# Recognition of an HPt domain-containing protein by a minibinder

The target was an HPt domain-containing protein from Caulobacteraceae.

Target sequence: MGNDPLAPLRARFTQRCVDDVATLRSLLNQDPVVRREPLRMLAHRLSGIAGSFGHTSLSTLAGDIDYDLTQDQLVTDEKLSELVTALELIIREVRGSGPTGS

Starting binder: MSREEIRRILRALGPGARAYPLPGDAVLVVLRRKQRTGYTSIRVVARRAPSGEVEYDIELYDELTKDPLPHPPTTNAELAEAVIRALAAN

Modelled complex:
Amino acid sequence: MGNDPLAPLRARFTQRCVDDVATLRSLLNQDPVVRREPLRMLAHRLSGIAGSFGHTSLSTLAGDIDYDLTQDQLVTDEKLSELVTALELIIREVRGSGPTGS
Amino acid sequence: MSREEIRRILRALGPGARAYPLPGDAVLVVLRRKQRTGYTSIRVVARRAPSGEVEYDIELYDELTKDPLPHPPTTNAELAEAVIRALAAN
């Protein structure tokens, strides 16, 4: 099907995922209390937008992180790493099936 | 913007969409949708240029964080409708 009208928007979403990985890796270097608010804002936005593209697993994981933070629970490094892995799978899926870069 | 052009956008978005006139021969049409853990809007700005063409700016917008994910602008009305319908279907 060469008629994905969302292709340009999916490309922008994928670049956003790349940026989000970088942000999350920076947050992994921060104290869980300090990173709470920026992590919640990222997770909240990601959950809604990922769902609009049918990335249900990513949306669910981000939504769980968002929910935990609204319940005054801290999010472990292990949970953040799970989110990074989920984002990296999306990025790899989009880029790994294409021709060699450069 | 003609009534027919606005109705085309409203139909593409579906029930609950609202149209708001803008200055400069333009319209904002919005559908706000609850997602699992938040709210996302589909926002469409259609503006008629002096050339007579309509330019469409379509974005997903997270209402809580104020963070848009925009589609590139297009004057292709058929593409704009397809984008809108595809977003609304999810």

All structures and effects described here were computed, not measured by experiment.

## The binder's loops and strand 5

The first candidate carried H71W/N90S and was predicted to bind far more loosely than the starting design, the initial baseline. Both loop positions kept their partners: W71 lay against target P8 and L9, and S90 hydrogen-bonded to the backbone of target S52. Binder L60 lost contact with S52, but that hardly explains so large a drop.

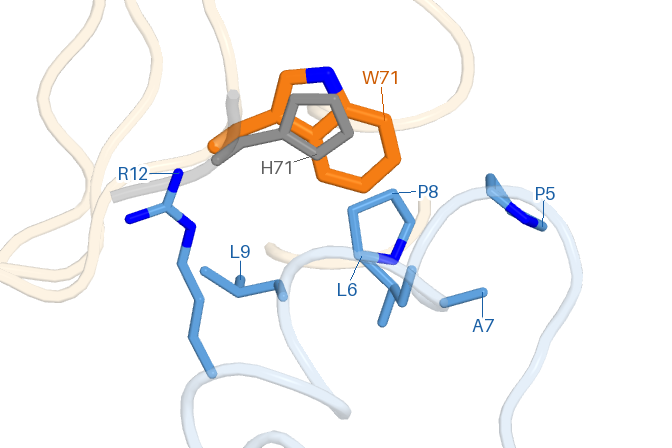
H71W near target P8 and L9, with the old side chain gray, the new one orange and target residues blue. Only one of the repeated predictions is pictured each time, with dashes for its possible hydrogen bonds; the discussion ignores those that don't recur across predictions.

The binder bearing L64E/L69I was predicted to engage the target about as tightly as the baseline, which was retained. Loop residue 64 exchanged packing against target H44 for a salt bridge with R40, perhaps offset by the like charge of nearby target E37. On strand 5, I69 kept target L9 and F13 but traded R12 and F53 for I49.

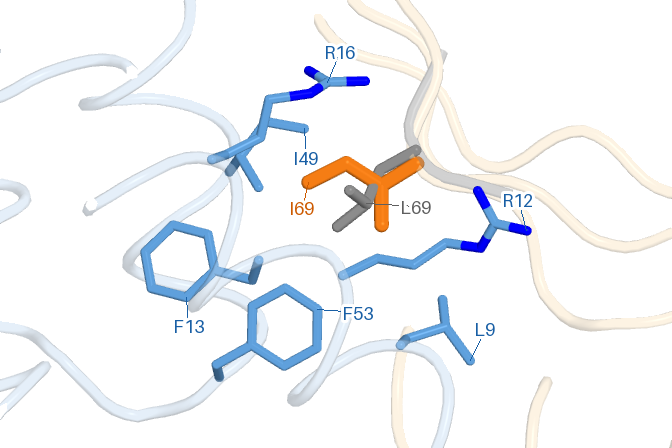
L69I among target L9, R12, F13, I49 and F53.

The computed effect of T37D/P70F was weaker engagement than the baseline's. Binder T37 had hydrogen-bonded to target S47 and touched G63. Aspartate instead paired with target R40 but sat near D66, a possible source of repulsion. Binder position 70 kept its backbone hydrogen bond to target R12, and the new ring found no partner.

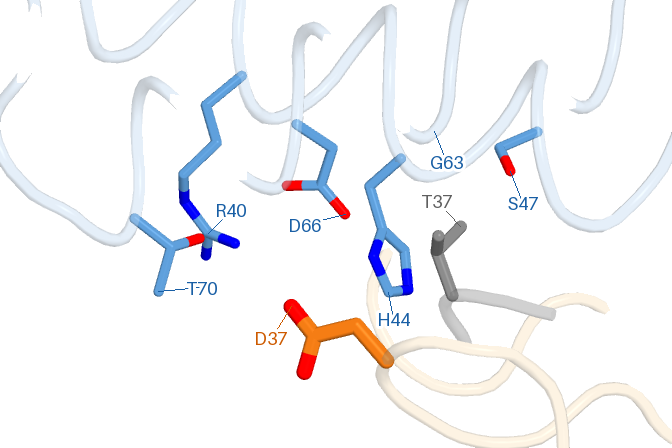
T37D with target R40, S47, G63 and D66.

Once P23E/P68R was made, the binder was expected to grip more tightly, and it became the baseline. Loop position 23 had no steady target contact before or after, and R68 on strand 5 preserved the backbone hydrogen bond to target R16. Binder R33 gained a hydrogen bond to target S52, but the edited residues' own contacts leave the improvement unexplained.

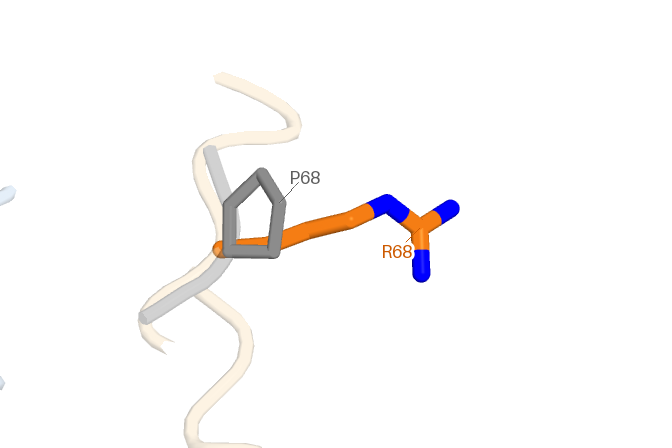
P68R, with no target residue close enough to be drawn.

## Strand 4, helix 2 and the surrounding contacts

The modeled complex suggested that L60M/D62N, both on strand 4, loosened binding relative to the baseline. Methionine kept target I49 and S52 but lost F53. Asparagine still hydrogen-bonded to target H44 but no longer rested against R45, which may prefer an acidic neighbor. Binder P72 also parted from target R12.

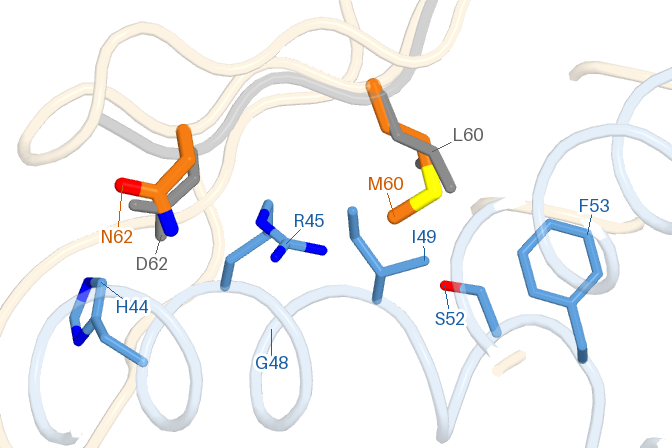
L60M/D62N with target H44, R45, I49, S52 and F53.

With G38H/V83W introduced, predicted binding fell far below the baseline. Loop residue G38 had only grazed target H44, while V83 on helix 2 had rested on target P5. Both replacements were much bulkier and may have crowded the interface, but the binder could not be placed reliably enough to tell.

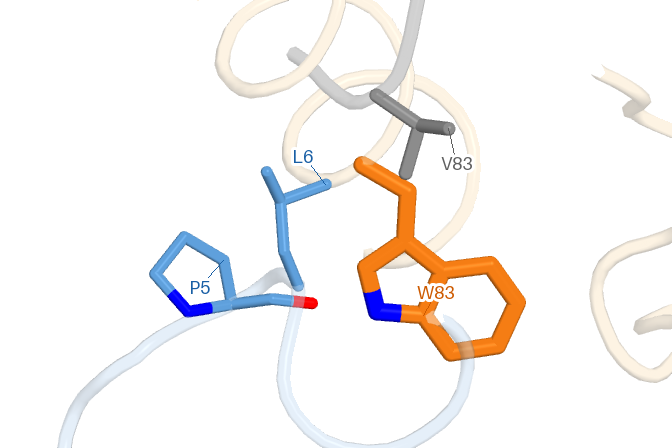
V83W beside target P5 and L6.

Next came D62W/H71Y, modeled as a far looser binder than the baseline. W62 left target H44 and R45 for G48, I49 and S52, hydrogen-bonding to the G48 backbone. Y71 kept target P8 and L9 and added a hydrogen bond to the P5 backbone. The binder shifted, however: its R33 and T37 lost hydrogen bonds to target S52 and H44, and its R36 left target Y67. The new contacts apparently came at the expense of the wider fit.

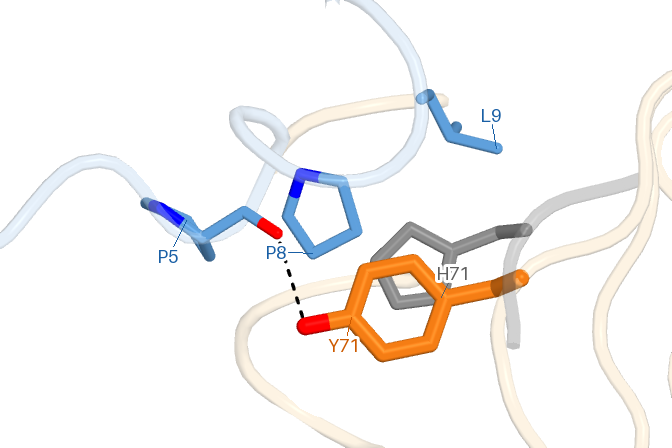
H71Y with target P5, P8 and L9.

The candidate bearing D62Y/D67Q was predicted to engage far less tightly than the baseline. Both aspartates had lain against target R45, and D67 on strand 5 had formed salt bridges with target R16 and R45. Removing negative charge opposite these arginines was plausibly costly, although the new arrangement was too uncertain to interpret.

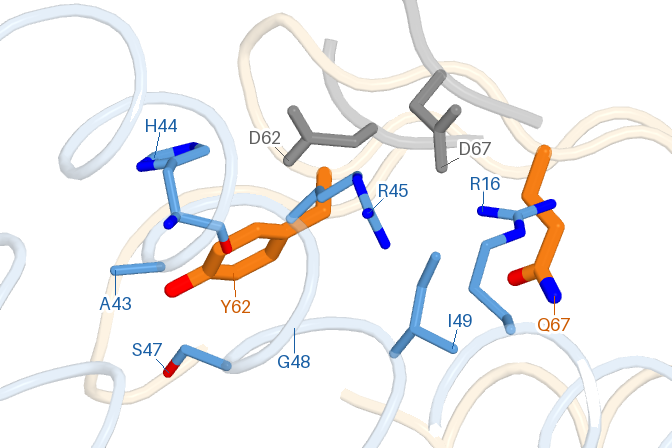
D62Y/D67Q laid onto the earlier design's pose, near target R16, H44 and R45.

The predicted effect of L64Y/H71K was a large loss of engagement against the baseline. Y64 kept target H44 and added packing and a hydrogen bond with R40. K71 retained target L9 but lost P8, as did binder P72, and binder D62 lost its hydrogen bond to target H44. A flexible lysine may cover a proline less well than a flat histidine ring does.

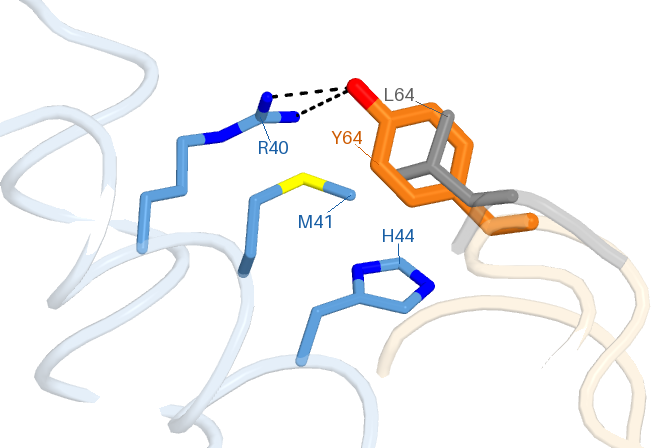
L64Y with target R40, M41 and H44.

## The target's F13 patch and H44 helix

Once L69F/A86G was made, the modeled grip tightened, and this candidate became the baseline. F69 kept the leucine's contacts with target L9, R12, F13, I49 and F53 and also reached R16. An aromatic ring probably suited this patch of hydrophobic side chains and arginine stems, though neither edit was tested alone. On helix 2, G86 gave up most of the contact with target L6. Binder D67 lost its salt bridge to target R45, and binder P72 its contact with target R12.

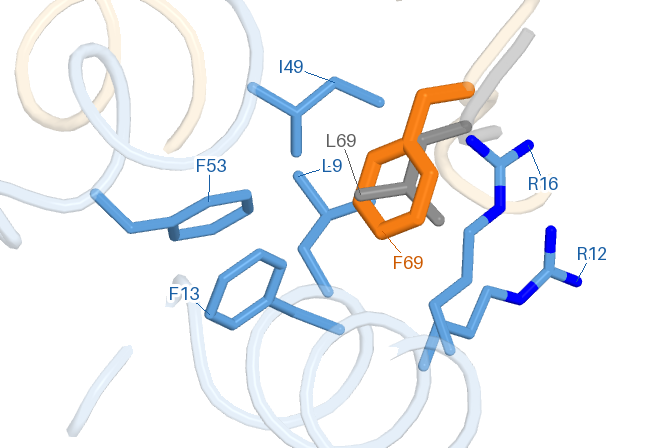
L69F among target L9, R12, F13, R16, I49 and F53.

The modeled complex indicated that T37I/D67N greatly loosened binding versus the baseline. Binder T37 by now hydrogen-bonded to target H44 and D66, whereas isoleucine offered only packing, against those residues, Y67 and T70. N67 stayed against target R45 but lost the salt bridge to R16, and binder D62 slipped off R45. Packing seemed a poor substitute for these polar pairings.

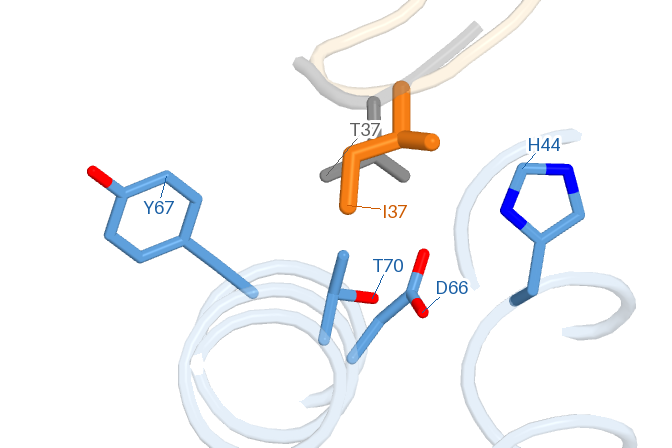
T37I with target H44, D66, Y67 and T70.

When V29A/T40L was introduced, predicted binding improved, and both edits passed into the baseline. Position 29 on strand 2 made no lasting target contact in either form. On strand 3, T40 had scarcely reached target G48, whereas leucine settled against it. Glycine leaves a helix surface open, which a longer nonpolar side chain may cover well. Binder T37 also gained a backbone hydrogen bond to target H44, and binder L60 a contact with target I49.

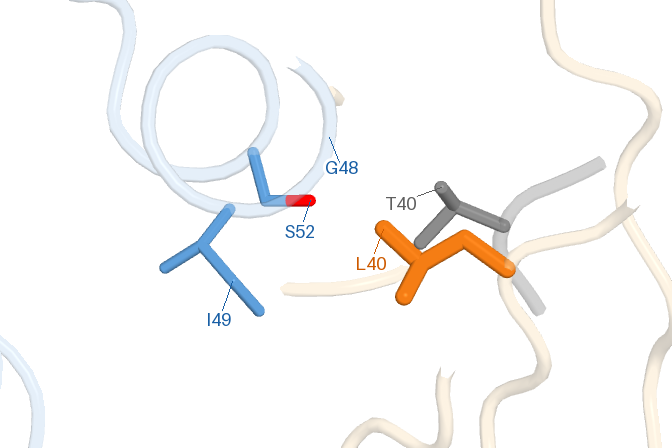
T40L beside target G48, I49 and S52.

The following candidate, D62Y/F69I, was computed to be a far looser binder than the baseline. Y62 abandoned target H44 and R45 for G48, I49 and a hydrogen bond to S52, while I69 lost target F13 and R16. Binder T37 lost hydrogen bonds to target H44 and D66, and binder R36 left target Y67. The resemblance to the D62W candidate suggests that a large ring at 62 unsettles that loop.

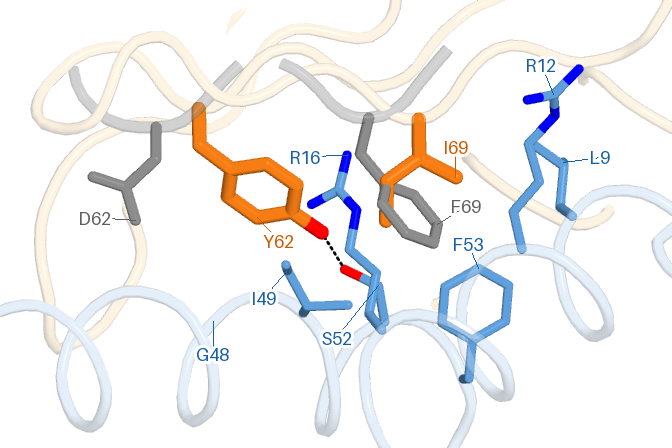
D62Y/F69I with target L9, R16, G48, I49 and S52.

## Helix 2 and the target's N-terminal segment

The binder bearing H71M/V83I was expected to engage far less tightly than the baseline. M71 kept target L9 but lost P8, and I83 moved from target P5 to L9. Binder F69 lost L9, possibly through crowding, and the recently gained contacts of binder T37 and L60 disappeared.

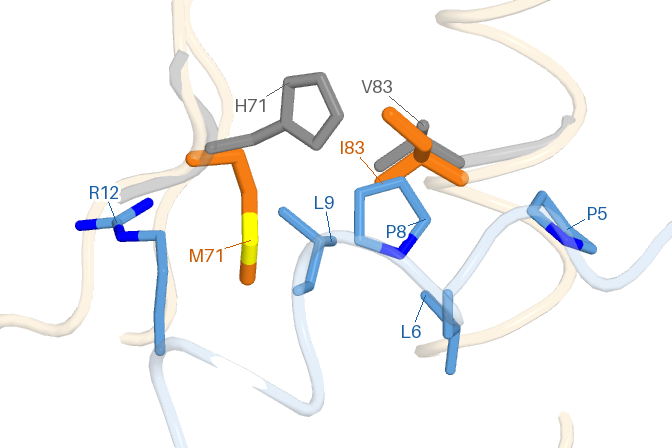
H71M/V83I with target P5, P8 and L9.

The computed effect of A82Y/V83T was reduced engagement relative to the baseline. Y82 lay against target P5 as alanine had, while T83 replaced valine's packing with a hydrogen bond to the P5 backbone. The proline may be better served by nonpolar contact, although the tyrosine's bulk could also have mattered.

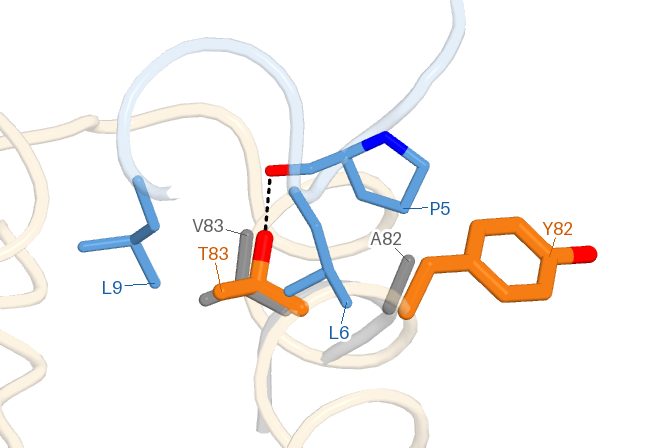
A82Y/V83T with target P5, L6 and L9.

Once L60Y/L87F was made, the predicted grip was far looser than the baseline's. Y60 extended from target I49 to G48, hydrogen-bonding to both backbones. F87 kept target L6 and L9, traded F53 for I49 and made a backbone hydrogen bond to S52. Binder T37 gained packing on target D66 and Y67 but lost its backbone bond to H44, and binder H71 and P72 both left target P8. The larger rings may have disturbed the seating of both loops.

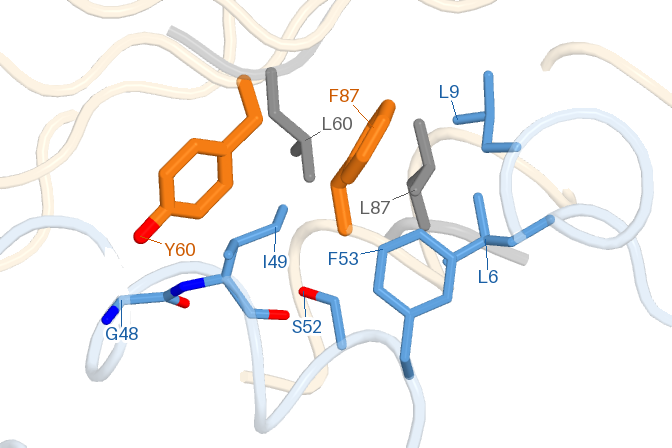
L60Y/L87F with target L6, L9, G48, I49, S52 and F53.

## The interface as a whole

The best design carried P23E/V29A/T40L/P68R/L69F/A86G and was predicted to bind far more tightly than the starting binder.

Final binder: MSREEIRRILRALGPGARAYPLEGDAVLAVLRRKQRTGYLSIRVVARRAPSGEVEYDIELYDELTKDRFPHPPTTNAELAEAVIRGLAAN

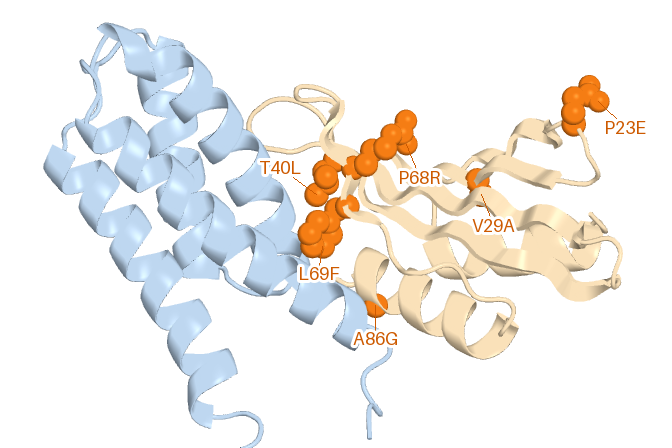
The final complex, with the target pale blue, the binder pale orange and side chains that differ from the start as orange spheres.

Because edits came in pairs, preferences at single positions remain inferences. The predictions favored close nonpolar coverage: binder F69 in the patch around target F13, L40 over target G48, L60 against target I49, V83 on target P5, and L87 against target L6, L9 and F53. They also favored keeping binder H71 against target P8 and L9, since every candidate that replaced it fared far worse.

Among polar contacts, the predictions favored aspartates at binder 62 and 67, facing target H44, R45 and R16, and a neutral hydrogen-bonding threonine at 37, beside target H44 and D66. The best design also retained backbone hydrogen bonds from binder 68 and 70 to target R16 and R12, and the salt bridge from binder R36 to target D64. The predictions disfavored neutralizing either aspartate or placing larger side chains at binder 60, 62, 83 and 87, where new local contacts often came with losses elsewhere.